Fitting a minibinder to a Rhodococcus phosphoribosyltransferase

An exposed patch of nonpolar side chains with charged neighbours poses an awkward chemical problem. A binder must cover the greasy surface closely enough to displace water, while leaving nearby polar groups either solvated or paired. Here the patch lay on a phosphoribosyltransferase from Rhodococcus, and the binder was a helical protein of 79 residues. All structures and outcomes below were model predictions, untested by experiment.

Target sequence: MAERIGANGFSPQYIVAIQYGAFVPAAELAKHFRVPVLHVEVTLMSSGDVPVCTGVELRFDKELVAHSQIIVVDNTITTGKTLKMTLDEIGKVDGVDLVSCVVHRPSLNTPNYGSPDHLLFVSKKRVSPLLR

Starting binder sequence: HIFQDKEFREFLREEAEKIFRRLNIDLNILDQVMETIANAPGSDELYLMTMEFFGNVKKGPEEALERFKQKVAEDKASQ

Folding the sequences together gives this model.
């Protein structure tokens, strides 16, 4: 994952981890690029079988990331709402260049709010480089 | 494999402690997770099981730990 991102000439200054499953891949990327991990907390409403993101809280000062290249990491994507809301909130900061990465997409779910820039695999396959 | 790197495991533990303290979760649970990771063979399966643990830890930390330990044990037995 990190090698593909680096091969595209993207050199992040921060890794933003969406709570909390993304912490593991975010830590791996942070060690690889030698950059800090920043955290985003989300509020989920559990209505039926699919939790829906209703809020995003950045656990860092927005000005810290101004004019930076950032990888935003989530472990799983279902509807894509969490990822979209996070990217939109960070995207309000001047000069940020965002790349999104998701480790896993369950095959029974179709994202309604867009897809990540990098997806490692769908639940039936270990490797699924849908975006490069 | 990244989990076989002691330096990475120490980094992961240190960062995870910040999460556990914010959520007021017993650090003994974190200690057991890190011990389980250290004693298991490094693999893509361990990576995914660890991600699942952290994804469920806020909702039910004791349940997430027991499920994680069970899955690691089942994976080891299948090898």
């Amino acid at each position: 994952m990190a090698e593909r991102i680096g091969a595209n000439g993207f050199s992040p200054q921060y890794i933003v981890a969406i709570q909390y499953g993304a912490f593991v891949p975010a830590a791996e990327l942070a060690k690889h690029f030698r950059v800090p991990v920043l955290h985003v907390e989300v509020t989920l409403m559990s209505s039926g079988d699919v939790p829906v993101c209703t809020g995003v809280e950045l656990r860092f000062d927005k000005e810290l990331v101004a004019h930076s290249q950032i990888i935003v990491v989530d472990n799983t994507i279902t509807t894509g709402k969490t990822l979209k809301m996070t990217l939109d909130e960070i995207g309000k900061v001047d000069g940020v260049d965002l790349v999104s990465c998701v480790v896993h997409r369950p095959s029974l779910n179709t994202p309604n709010y867009g897809s990540p820039d990098h997806l490692l695999f769908v639940s039936k396959k270990r490797v699924s480089p849908l975006l490069r | 494999h990244i989990f076989q790197d002691k330096e990475f495991r120490e980094f992961l533990r240190e960062e995870a402690e910040k999460i556990f303290r914010r959520l007021n979760i017993d650090l003994n649970i974190l200690d057991q997770v890190m011990e389980t990771i250290a004693n298991a063979p490094g693999s893509d399966e361990l990576y995914l099981m660890t991600m699942e643990f952290f994804g469920n830890v806020k909702k039910g930390p004791e349940e997430a730990l027991e499920r994680f330990k069970q899955k690691v044990a089942e994976d080891k037995a299948s090898q």

The site centred on a target helix bearing F23, V24, P25 and A27, with Y20 in an adjoining loop and the charged E28 and K31 farther along. The binder met it mainly with its first and third helices. Each mutant was made from, and compared with, the best design so far, called the working design.

Per the model, D5->G probably left affinity unchanged. The binder's D5, in the loop before the first helix, had formed a salt bridge with target K31, whereas glycine made no lasting contact. That ion pair seemed worth little, as is common when water competes for both charges. The starting binder remained the working design.

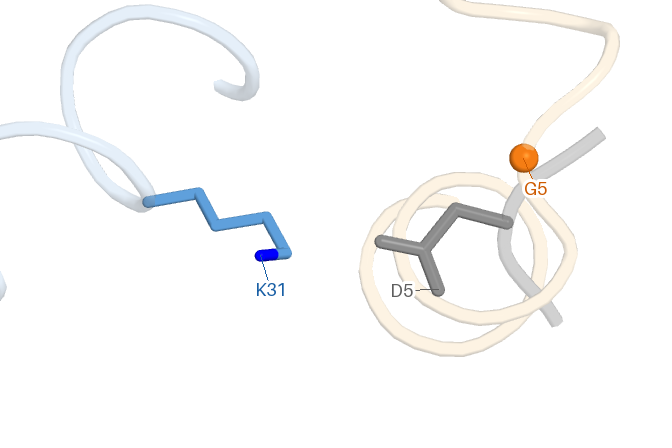
D5->G beside target K31, with the old side chain in gray, the new one in orange and target residues in blue. The close-ups each come from a single predicted structure, whose polar contacts are dashed; the text counts only contacts that most of the models share.

Next came E7->D/L23->D, which made no appreciable difference to predicted binding and was not kept. In the binder's first helix, the shorter D7 only grazed target K31, while D23 preserved the leucine's contact with target Y20 and added a hydrogen bond. Binder I25, F54 and V57 also reached that tyrosine, but binder R22 lost its hydrogen bond to it and its salt bridge with target E41. Gains and losses may have cancelled.

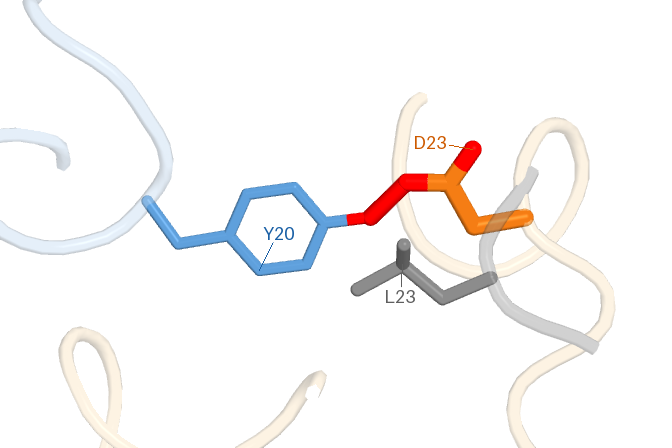
L23->D on the binder, shown with target Y20.

After R22->Q/L23->I/F54->L, computed affinity stayed level with the working design, which was retained. Glutamine gave up the arginine's bonds to target Y20 and E41, but also removed a positive charge near target R59. Binder I23 still lay against target Y20. In the third helix, L54 only brushed target F23 and V24, which the phenylalanine had covered. Relief of charge repulsion might have offset these losses.

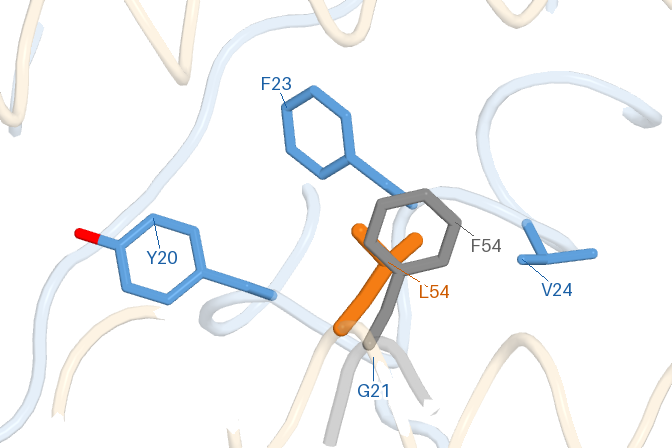
F54->L on the binder, with target Y20, G21, F23 and V24.

Against the target, the E15->W form was predicted to perform on a par with the working design, and it was set aside. The large indole on the first helix kept the glutamate's contact with target F23 and extended to P36 and V37. Meanwhile binder K58 gained target Y20, but binder F54 lost target F23, and L48 and R22 also lost contacts. Extra coverage in one place was apparently paid for elsewhere.

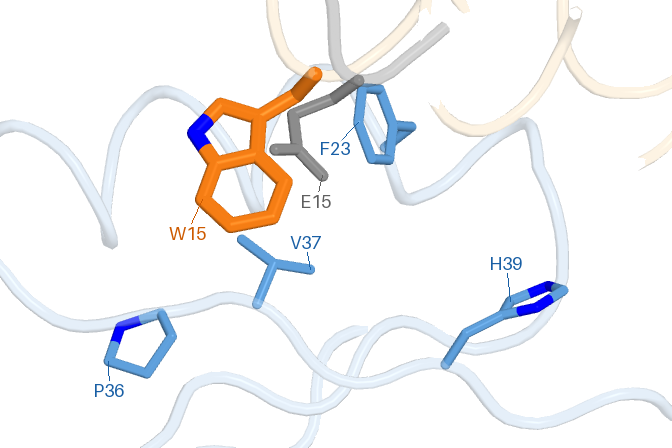
E15->W on the binder, with target F23, P36, V37 and H39.

For the mutant E15->D/I19->L/Y47->L, modelled affinity decreased, so it was dropped. Binder D15 and L19 kept their predecessors' partners. The clearest change was in the third helix, where Y47 had lain across target V24, P25 and E28 and hydrogen-bonded to the last of these. Leucine held only V24, and binder M51 lost its contact with that valine. Removing the tyrosine's ring and hydroxyl was a plausible cause, although the substitution was never tested alone.

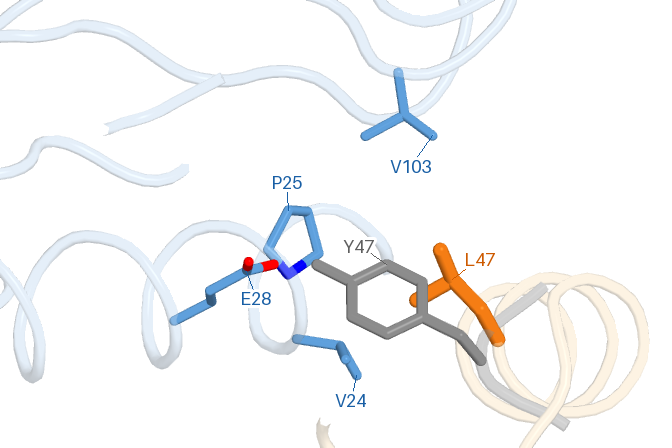
Y47->L on the binder, with target V24, P25, E28 and V103.

According to the model, F3->Y/L12->W/E15->K lowered affinity sharply, and it was discarded. Binder F3 had rested on target V24, and binder L12 and E15 on target F23. The mutant could not be placed reliably on the target, so there were no new contacts to interpret. Tryptophan may have crowded the nonpolar patch, but the added hydroxyl or the reversed charge could also have contributed.

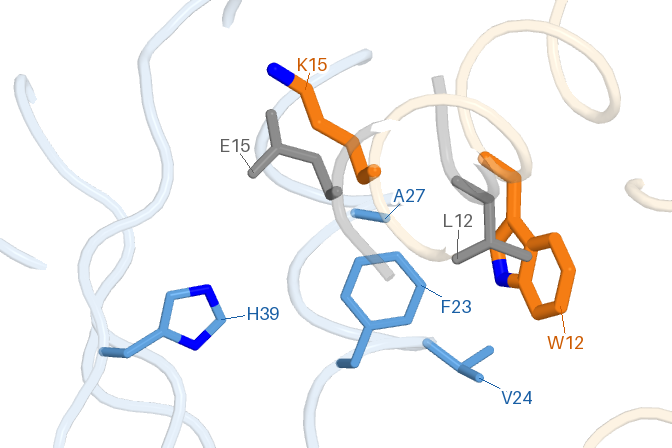
L12->W and E15->K on the binder, with target F23, V24, A27 and H39.

The pair A16->G/L48->Y helped predicted binding and became the working design. In the first helix, A16 had touched target F23, which glycine scarcely reached. In the third, L48 had met target F121, whereas tyrosine made only a glancing contact with target V103. Binder M51 also lost target N75. These thinner contacts did not explain the gain, and neither substitution could be credited alone.

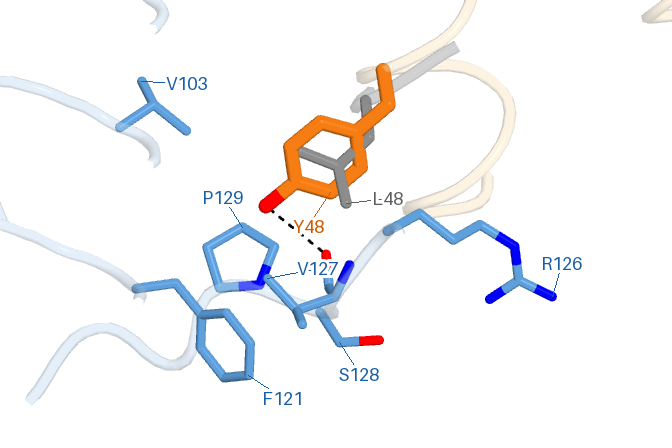
L48->Y on the binder, with target V103, F121 and R126 through P129.

With F11->H/T50->S, the binder showed a loss in computed affinity, and the pair was not adopted. In the working design, F11 on the first helix spanned target A27, A30 and K31, but the smaller, more polar histidine kept only A27. Serine, lacking threonine's methyl group, weakened the third helix's contact with target V24. A salt bridge from binder E7 to target K31 also disappeared. Reduced nonpolar coverage was a reasonable explanation.

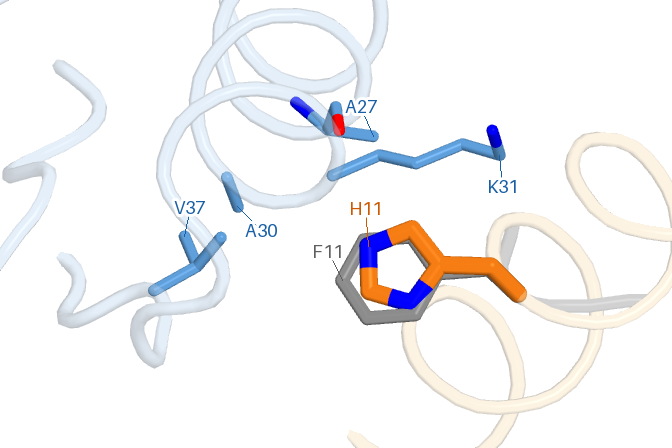
F11->H on the binder, with target A27, A30, K31 and V37.

The T50->A form was expected to bind about as well as the working design, which stayed in place. Like serine, alanine hardly reached target V24, while binder M51 regained target N75. The threonine's contact therefore looked dispensable. This pointed toward F11->H as the likelier liability in the previous mutant, though serine and alanine are not equivalent in a helix.

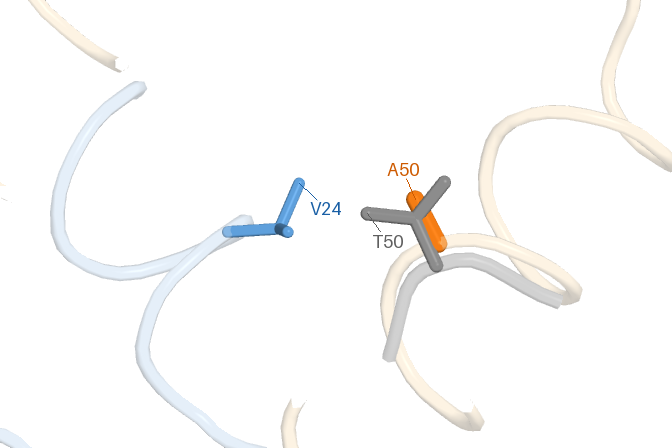
T50->A on the binder, next to target V24.

In the mutant E15->N/D44->V/Y48->L, predicted affinity fell, and the working design was kept. Binder N15 still met target F23, and position 44, in the third helix, had no stable contact as either residue. The restored L48 lightly touched target V103 and F121. Binder E7 lost its salt bridge with target K31, while M51 gained target N75. The result was consistent with a preference for tyrosine at 48, but the other substitutions obscured the cause.

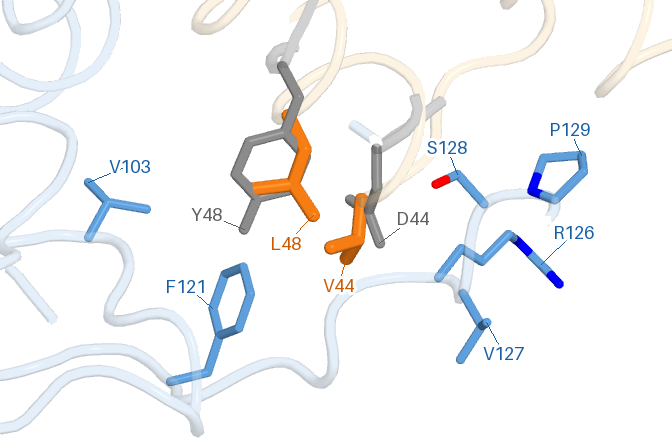
Y48->L and D44->V on the binder, with target V103, F121 and R126 through P129.

By the model's estimate, L12->F raised affinity, and it was carried forward. Leucine at this first-helix position had contacted only target F23, whereas phenylalanine covered F23, V24 and A27. Binder F54 lost target V24, but the net effect was favourable. As a lone substitution, this one could take the credit. The flat, nonpolar ring probably filled the space among those target side chains more completely.

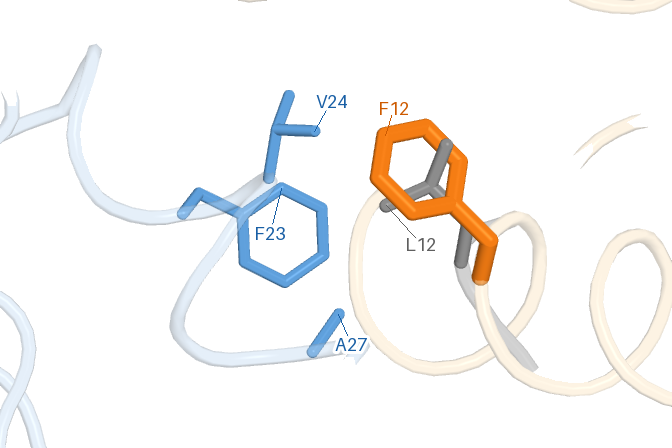
L12->F on the binder, with target F23, V24 and A27.

Then came E7->Q, which left modelled binding essentially unchanged and was not kept. Binder E7 by now made only marginal contact with target K31, and glutamine did the same. Removing the charge cost nothing evident, again suggesting that ion pairing with this lysine contributed little.

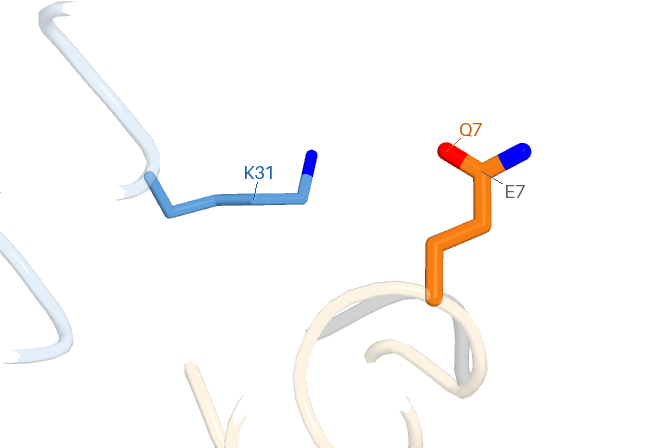
E7->Q on the binder, near target K31.

After F3->Y/E7->K, predicted affinity dropped below that of the working design, so neither was retained. Binder F3, in the opening loop, had sat against target V24, but tyrosine made only faint contact. Binder K7 skimmed target K31 much as glutamate had, though now with a like charge. Looser nonpolar contact, repulsion, or both could have accounted for the loss.

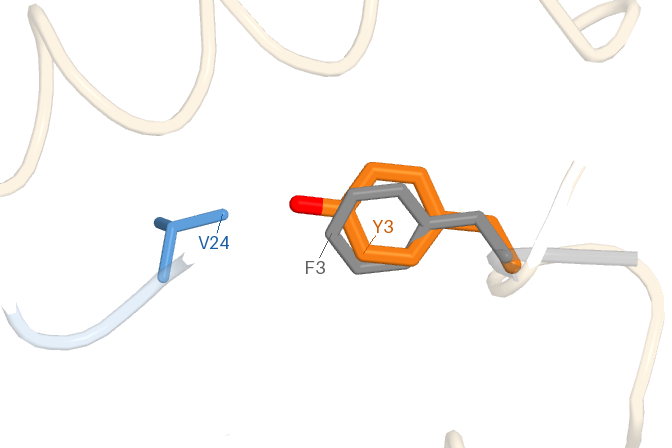
F3->Y on the binder, next to target V24.

The F12->Y form performed worse than the working design in the prediction and was rejected. Tyrosine contacted the same target residues, F23, V24 and A27, so the identity of its partners did not explain the decline. The only chemical difference was a hydroxyl. It probably either crowded a snug space or gave up water without finding a hydrogen-bonding partner.

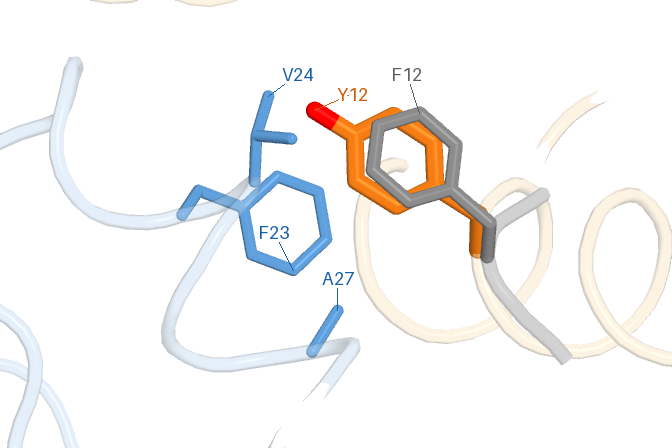
F12->Y on the binder, with target F23, V24 and A27.

For E15->D/M51->V, computed affinity decreased, and the mutant was dropped. Binder D15 remained against target F23. On the third helix, M51 had reached target V24, P25 and V103, while valine kept V24 and exchanged the others for G21 and N75. A branched side chain might have fitted poorly there or strained the helix. However, E15->D had appeared in an earlier weakened mutant too, and could have been responsible.

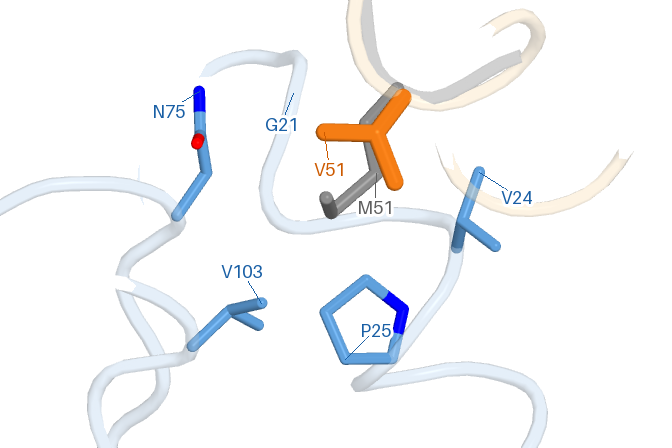
M51->V on the binder, with target G21, V24, P25, N75 and V103.

The model indicated that F11->Y/F12->K/E15->I greatly lowered affinity, and it was discarded. Binder Y11 kept target A30 and K31 but lost A27. Binder K12 abandoned target F23 and V24 and only grazed A27, while binder F3 also lost target V24. Broader contact from I15, across target F23, A27 and V37, did not compensate. Replacing a well-fitted ring with a charge on this greasy surface was probably costly, though its share was not isolated.

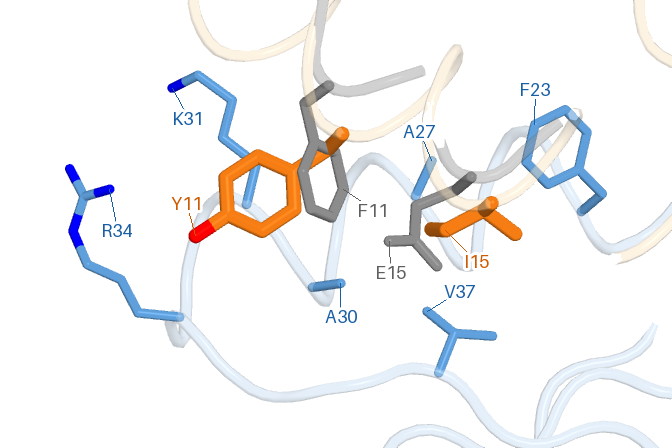
F11->Y and E15->I on the binder, with target F23, A27, A30, K31, R34 and V37.

The pair M51->A/E63->K had no clear effect on predicted binding and was not adopted. Alanine kept only target V24 of the methionine's partners, and position 63, on the fourth helix, stayed clear of the target. Unless the lysine compensated indirectly, methionine's long reach was unnecessary. Lost reach alone was therefore a poor explanation for the earlier mutant containing V51.

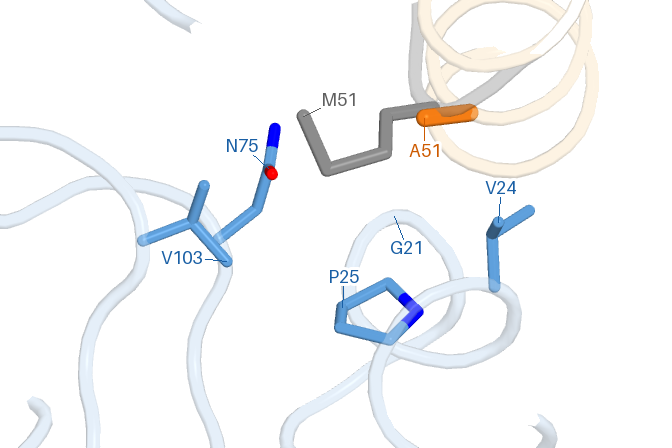
M51->A on the binder, with target G21, V24, P25, N75 and V103.

With H1->S/N28->S/T50->A, the binder showed a gain in modelled affinity and became the working design. Neither its N-terminal residue nor position 28, in its second helix, made steady target contact before or after. Alanine again loosened the contact with target V24. The contacts offered no explanation. Since T50->A alone had been neutral in an earlier background, the serines may have acted indirectly, perhaps through the binder's conformation.

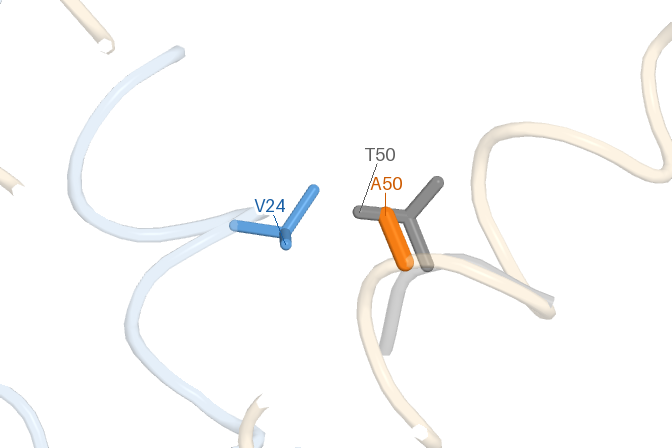
T50->A on the binder, shown against target V24.

That mutant was the best design overall, with far better predicted binding than the start and a confidently modelled interface. It carried H1->S/L12->F/A16->G/N28->S/L48->Y/T50->A.

Final binder sequence: SIFQDKEFREFFREEGEKIFRRLNIDLSILDQVMETIANAPGSDELYYMAMEFFGNVKKGPEEALERFKQKVAEDKASQ

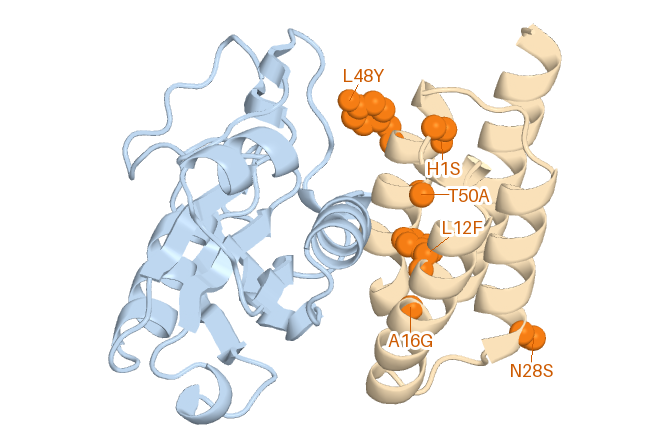
The whole final complex, with the target in pale blue, the binder in pale orange and the side chains that differ from the start as orange spheres.

Taken together, the predictions favoured close nonpolar coverage of target F23, V24 and A27. The clearest preference was for phenylalanine at binder position 12, which outperformed both leucine and tyrosine. Around it, binder F3 covered target V24, F8 and F11 lay along the stretch from target A27 to K31, and I19 and F54 met target Y20 and F23. Binder Y47 combined a ring against target V24 and P25 with a hydrogen bond to E28. Support for F3, F11 and Y47 came only from combined substitutions, as did support for G16 and for Y48, which finally rested on target F121. Binder F8 was never varied.

The predictions were more tolerant at the margins. Ion pairs from binder positions 5 and 7 to target K31 seemed dispensable, positions 50 and 51 accepted alanine, and position 54 accepted leucine in one combination. Position 15 accepted tryptophan without benefit, while its other replacements all occurred in weakened mutants, leaving glutamate the cautious choice. Above all, the predictions argued against a hydroxyl at binder position 12 and, less directly, against a charge or a bulkier ring there, or more polar replacements for the phenylalanines at 3 and 11.